Biochemist: What is the target, and where does the antibody sit?

Structural biologist: It is a reverse transcriptase RNase H-like domain-containing protein from quinoa, possibly just one domain. The site spans several strands and an adjoining loop, mixing hydrophobic and acidic side chains. Every structure here, and every gain, loss or tie, is computed rather than measured.

Biochemist: The target sequence is MTPPLLSKTADGKSLQLYLAVSTQAVSAVLAREAESQQLPVYYISKTLLSVETRYSSLEKLVLALVVASRKIRHYFETHPIVVKTNYSVKVVLRRPELTG

The starting antibody Fv is VH: DVQLQESGPSLVKPSQTLSLTCSVTGDSVTSTAWSWIRKFPGNRLEYMGYVRRSGGARYNPSLKSRISITRDTSKNQYYLDLNSVTTEDTATYYCANGNLEYWGQGTLVTVSA VL: DIVLTQSPATLSVTPGNSVSLSCRASQSELVVPHWYQQKSHESPRLLIKYVFVRESGIPSRFSGSGSGTDFTLSINSVETEDFGMYFCQQSNDKSTTFGGGTKLEIK

I number each chain sequentially, marking heavy-chain residues H: and light-chain residues L:, and leaving target residues unprefixed. How does a mutant with H:R53→K and L:L30→E compare with the start?

Structural biologist: H:R53 forms a salt bridge with E33 and hydrogen-bonds to S36, while L:L30 rests against L6, P40, V41 and Y42. Predicted binding is far weaker, with no reliable placement of the antibody. A charge may suit that hydrophobic patch poorly, but either edit could be responsible.

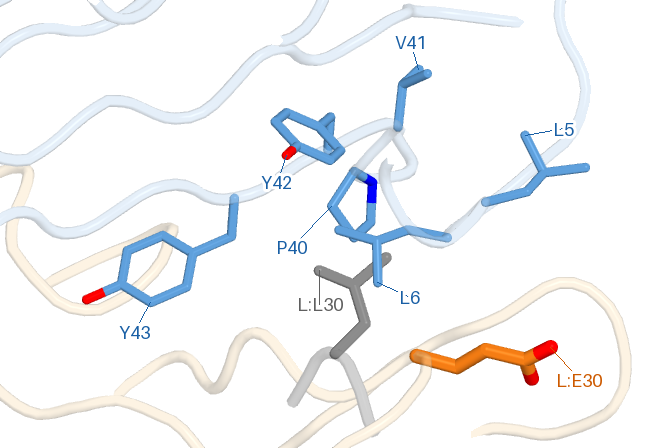
L:L30→E beside L6, P40, V41 and Y42, with the old side chain gray, the new one orange and target residues blue. The close-ups each come from a single predicted structure, whose polar contacts are dashed; the text follows the consensus of the predictions, so the two can differ.

Biochemist: What about H:R52→K?

Structural biologist: H:R52 lies against E35 in a salt bridge. This mutant scores about level with the start, which remains the running best. Lysine keeps the bridge, so either positive side chain seems to serve.

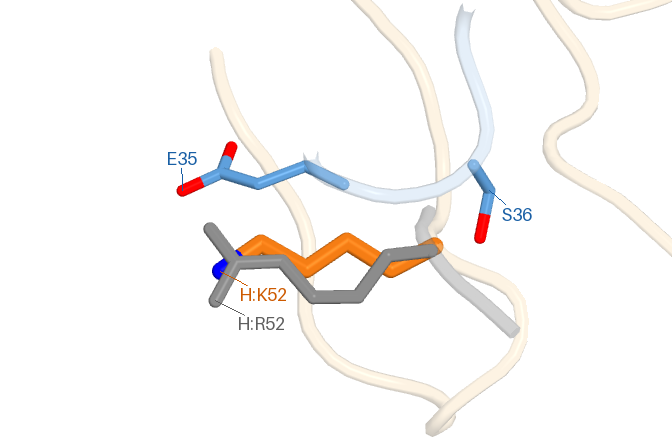
H:R52→K with E35 and S36.

Biochemist: And L:L30→D with L:Y50→Q?

Structural biologist: Besides the leucine's patch, this involves L:Y50, which covers Y18, V29, A31, Q38 and P40 and hydrogen-bonds to Q38. The pair is predicted to weaken binding. Aspartate makes no lasting contact, and glutamine keeps a Q38 hydrogen bond but loses A31 and P40. New bonds to Q37 elsewhere apparently cannot offset the lost packing.

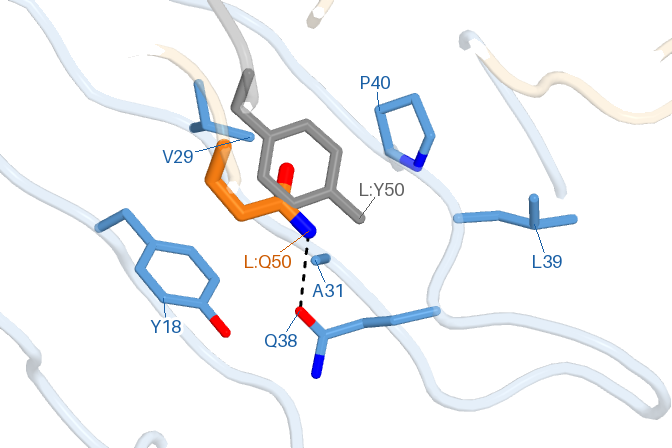
L:Y50→Q among Y18, V29, A31, Q38 and P40.

Biochemist: Suppose L:L30→D comes with L:Y50→F, L:F52→N and L:T96→D.

Structural biologist: L:L30 and L:Y50 sit as described, L:F52 spreads over the strands around Y18, A20, V29 and Y43, and L:T96 has no steady partner. The mutant scores far below the start and finds no convincing position. Removing hydrophobic bulk while adding acids near an acidic loop may explain it.

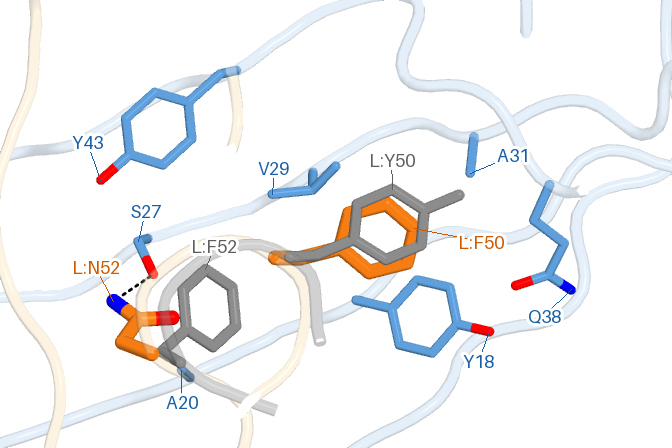
L:Y50→F and L:F52→N near Y18, A20, V29, Q38 and Y43.

Biochemist: How about H:R53→L and L:F52→Y?

Structural biologist: The arginine holds E33 and S36, and the phenylalanine covers the strands. Together the edits are predicted to diminish binding. Leucine only grazes S36, and tyrosine keeps just S27. Perhaps the added hydroxyl fits poorly there, though the lost salt bridge could also matter.

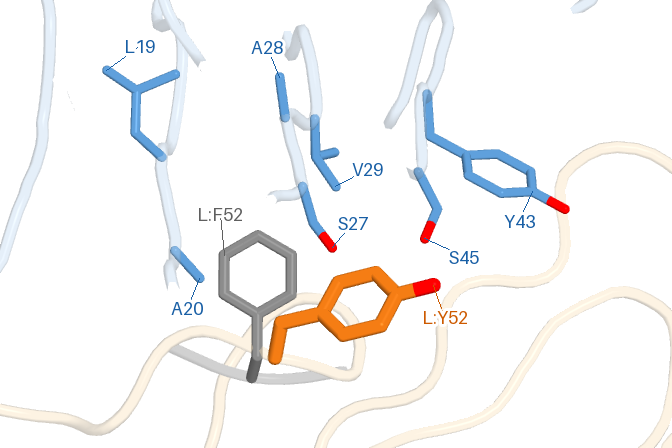
L:F52→Y beside A20, S27, V29 and Y43.

Biochemist: What happens with H:N99→F and L:V32→L?

Structural biologist: H:N99, in the third heavy-chain binding loop, hydrogen-bonds to the Q38 backbone, and L:V32 touches P40 and Y43. Predicted binding is stronger, making this the running best. The antibody shifts: phenylalanine lies along E33 through S36 and Q38, and leucine also reaches V29. The added packing probably outweighs losing the H:R52 salt bridge, though neither edit can be credited alone.

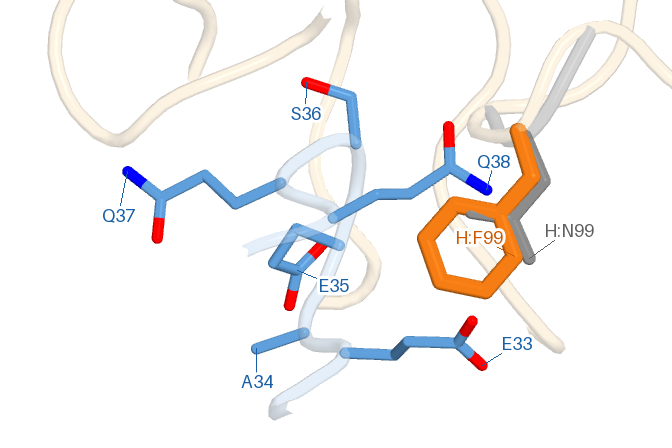
H:N99→F along E33, A34, E35, S36 and Q38.

Biochemist: From there, H:Y50→L and L:L30→I?

Structural biologist: H:Y50 now leans on S36, and L:L30 just brushes P40. The mutant scores far below the running best, with no trustworthy arrangement. Such modest contacts do not explain so large a drop.

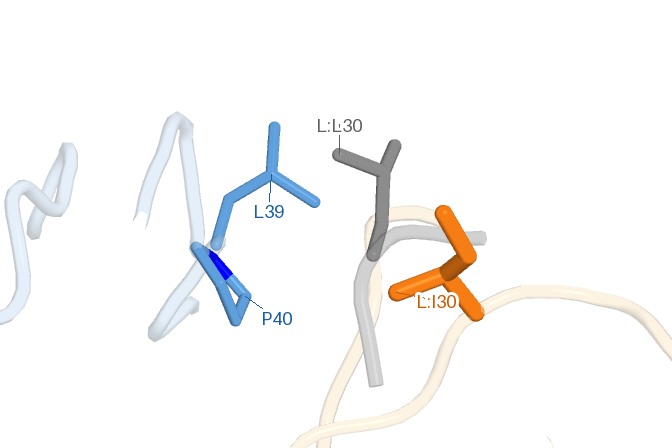
L:L30→I near L39 and P40.

Biochemist: Take H:R52→S, H:R53→S, L:Y50→L and L:V53→T together.

Structural biologist: Both arginines contact E35, L:V53 touches Y18, and L:Y50 now adds an E33 hydrogen bond to its broad packing. Predicted binding is much weaker. The serines all but release E35, threonine stays on Y18, and leucine retains only Y18 and V29. Loosening loop and strands together is the likely cost.

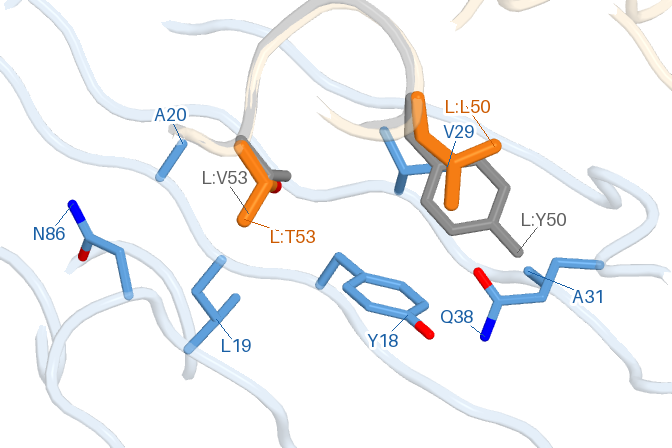
L:Y50→L and L:V53→T around Y18, V29, A31 and Q38.

Biochemist: And L:N92→R alone?

Structural biologist: L:N92, in the third light-chain binding loop, skims Q37 and L39. The edit is predicted to boost binding and joins the running best. Arginine lies against L39, while L:L30 settles onto P40, V41 and Y43. No salt bridge appears, so its long aliphatic stem may be what helps.

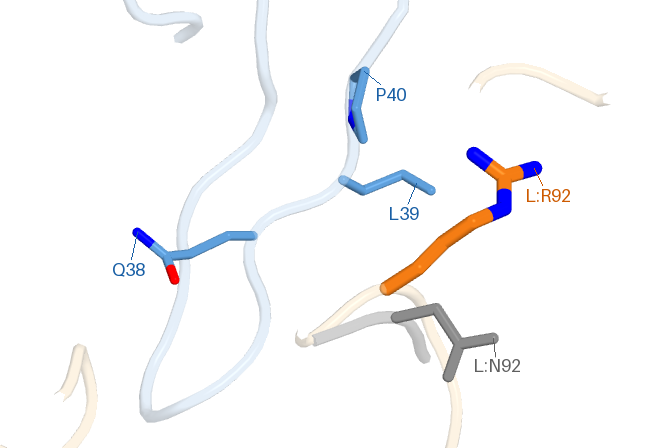
L:N92→R beside Q38, L39 and P40.

Biochemist: What does H:F99→Y do?

Structural biologist: H:F99 lines E33 through S36 and Q38. The edit is predicted to weaken binding greatly, and the complex has no dependable geometry. Only a hydroxyl is added, which suggests little room for it, or a cost to burying it.

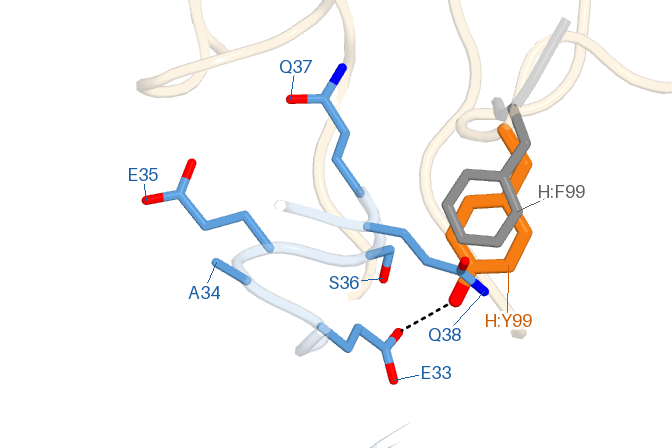
H:F99→Y with E33, A34, E35, S36 and Q38.

Biochemist: What about H:F99→N, L:L32→V, L:R54→L and L:R92→N?

Structural biologist: H:F99 lines the loop, L:L32 touches V29, P40 and Y43, L:R92 meets L39, and L:R54 has no steady contact. This scores far below the running best. The antibody moves: H:N99 regains the Q38 backbone but leaves E33 through S36, valine loses V29, and L:N92 hardly reaches L39. Undoing the earlier packing gains probably accounts for much of it.

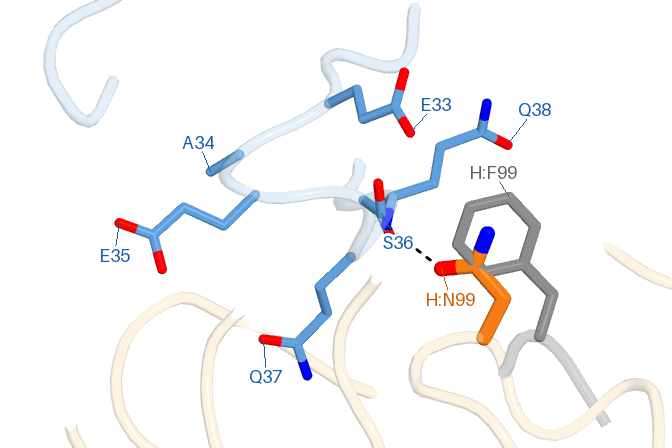
H:F99→N beside the stretch from E33 to Q38.

Biochemist: And L:Y50→N by itself?

Structural biologist: The tyrosine spans Y18, V29, A31, E33, Q38 and P40, hydrogen-bonding to E33. Predicted binding is far weaker, and no credible complex emerges. Asparagine is presumably too short to bridge those strands, consistent with the packing that glutamine and leucine lose there.

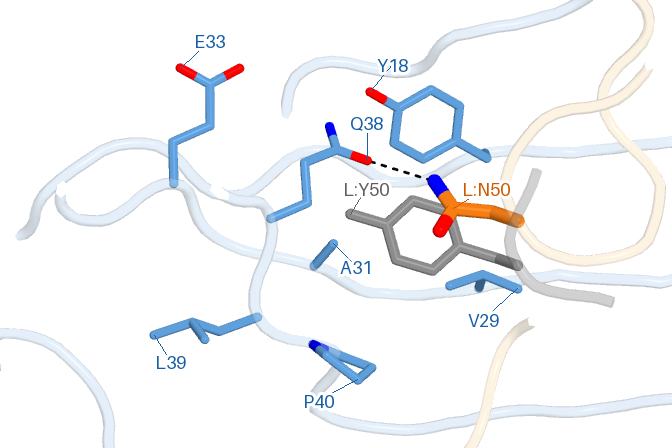
L:Y50→N among Y18, V29, A31, E33, Q38 and P40.

Biochemist: Consider H:A33→S, H:F99→N, L:L30→G and L:R92→N.

Structural biologist: H:A33 touches E35, H:F99 the loop, L:L30 the P40, V41 and Y43 patch, and L:R92 meets L39. The set is predicted to diminish binding sharply, leaving the antibody's position uncertain. Packing is probably stripped from several places at once.

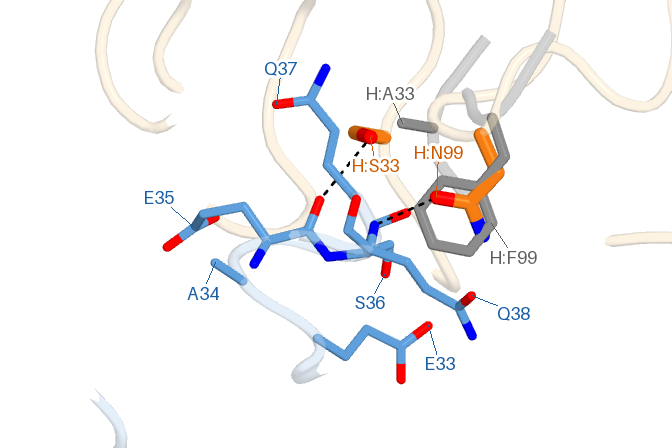
H:F99→N and H:A33→S near E33, E35, S36 and Q38.

Biochemist: How do H:T32→R, H:R53→S, L:L30→M and L:V53→Y fare?

Structural biologist: H:T32 grazes E35, H:R53 has a backbone hydrogen bond to it, L:L30 sits on its patch, and L:V53 touches only Y18. The combination is predicted to strengthen binding and becomes the running best. Serine adds a hydrogen bond to E35, methionine also reaches Y42, and tyrosine extends to L19, K84 and T85, while H:R32 still only grazes E35. Broader coverage plausibly helps, but no edit is isolated, and H:R53→S also appears in an earlier mutant that scores poorly.

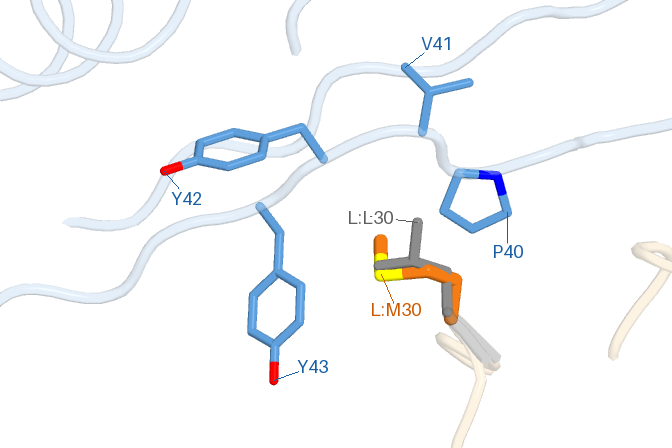
L:L30→M against P40, V41, Y42 and Y43.

Biochemist: What of H:G98→Q with L:S91→T?

Structural biologist: H:G98 lightly touches E35 and S36, and L:S91 pairs backbone to backbone with Q38. The mutant scores far below the running best. Glutamine meets E35 and threonine still bonds to the Q38 backbone, but H:A33 and H:R52 lose E35, and H:F99 loses A34. The extra bulk may disturb the fit around the loop.

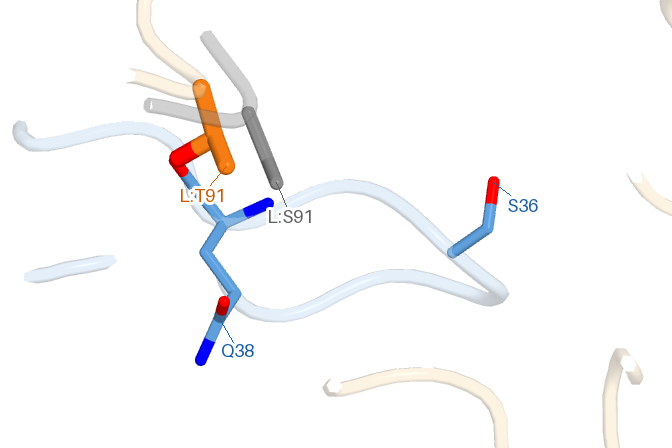
L:S91→T beside S36 and Q38.

Biochemist: And L:K49→Y?

Structural biologist: This framework lysine packs against and hydrogen-bonds to Y18, and forms a salt bridge with E33. Predicted binding is much weaker, without a reliable model of the complex. Tyrosine cannot supply the charge, and its ring may crowd the site.

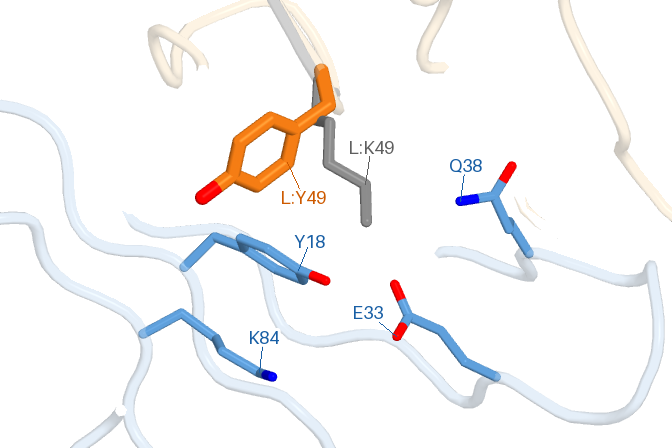
L:K49→Y near Y18, E33, Q38 and K84.

Biochemist: Which design comes out best overall?

Structural biologist: The one carrying H:T32→R, H:R53→S, H:N99→F, L:L30→M, L:V32→L, L:V53→Y and L:N92→R. Its predicted binding is far stronger than the start's, and its interface is modelled with confidence.

Its sequence is VH: DVQLQESGPSLVKPSQTLSLTCSVTGDSVTSRAWSWIRKFPGNRLEYMGYVRSSGGARYNPSLKSRISITRDTSKNQYYLDLNSVTTEDTATYYCANGFLEYWGQGTLVTVSA VL: DIVLTQSPATLSVTPGNSVSLSCRASQSEMVLPHWYQQKSHESPRLLIKYVFYRESGIPSRFSGSGSGTDFTLSINSVETEDFGMYFCQQSRDKSTTFGGGTKLEIK

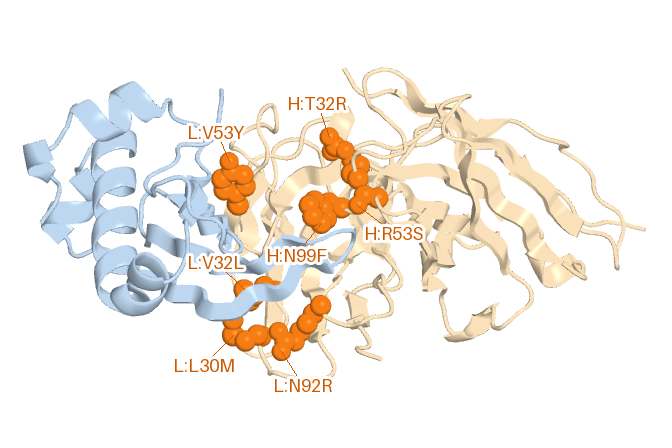
The whole final complex, with the target pale blue, the antibody pale orange and side chains that differ from the start as orange spheres.

Biochemist: So what does this target want from a binder?

Structural biologist: The predictions favor broad packing over the strands, secured by polar anchors. Single edits support tyrosine at L:50 across Y18, V29 and P40, lysine at L:49 beside E33, phenylalanine at H:99 along the loop, and arginine at L:92 against L39.

Combined edits suggest, less firmly, methionine at L:30 and leucine at L:32 around P40 and Y43, phenylalanine at L:52 and tyrosine at L:53 on the strands, and serine at H:53 bonding to E35.

They disfavor shrinking L:Y50, adding a hydroxyl to H:F99 and putting tyrosine in place of L:K49. More tentatively, avoid acids at L:30, replacing H:Y50, and extra bulk at H:98 or L:91.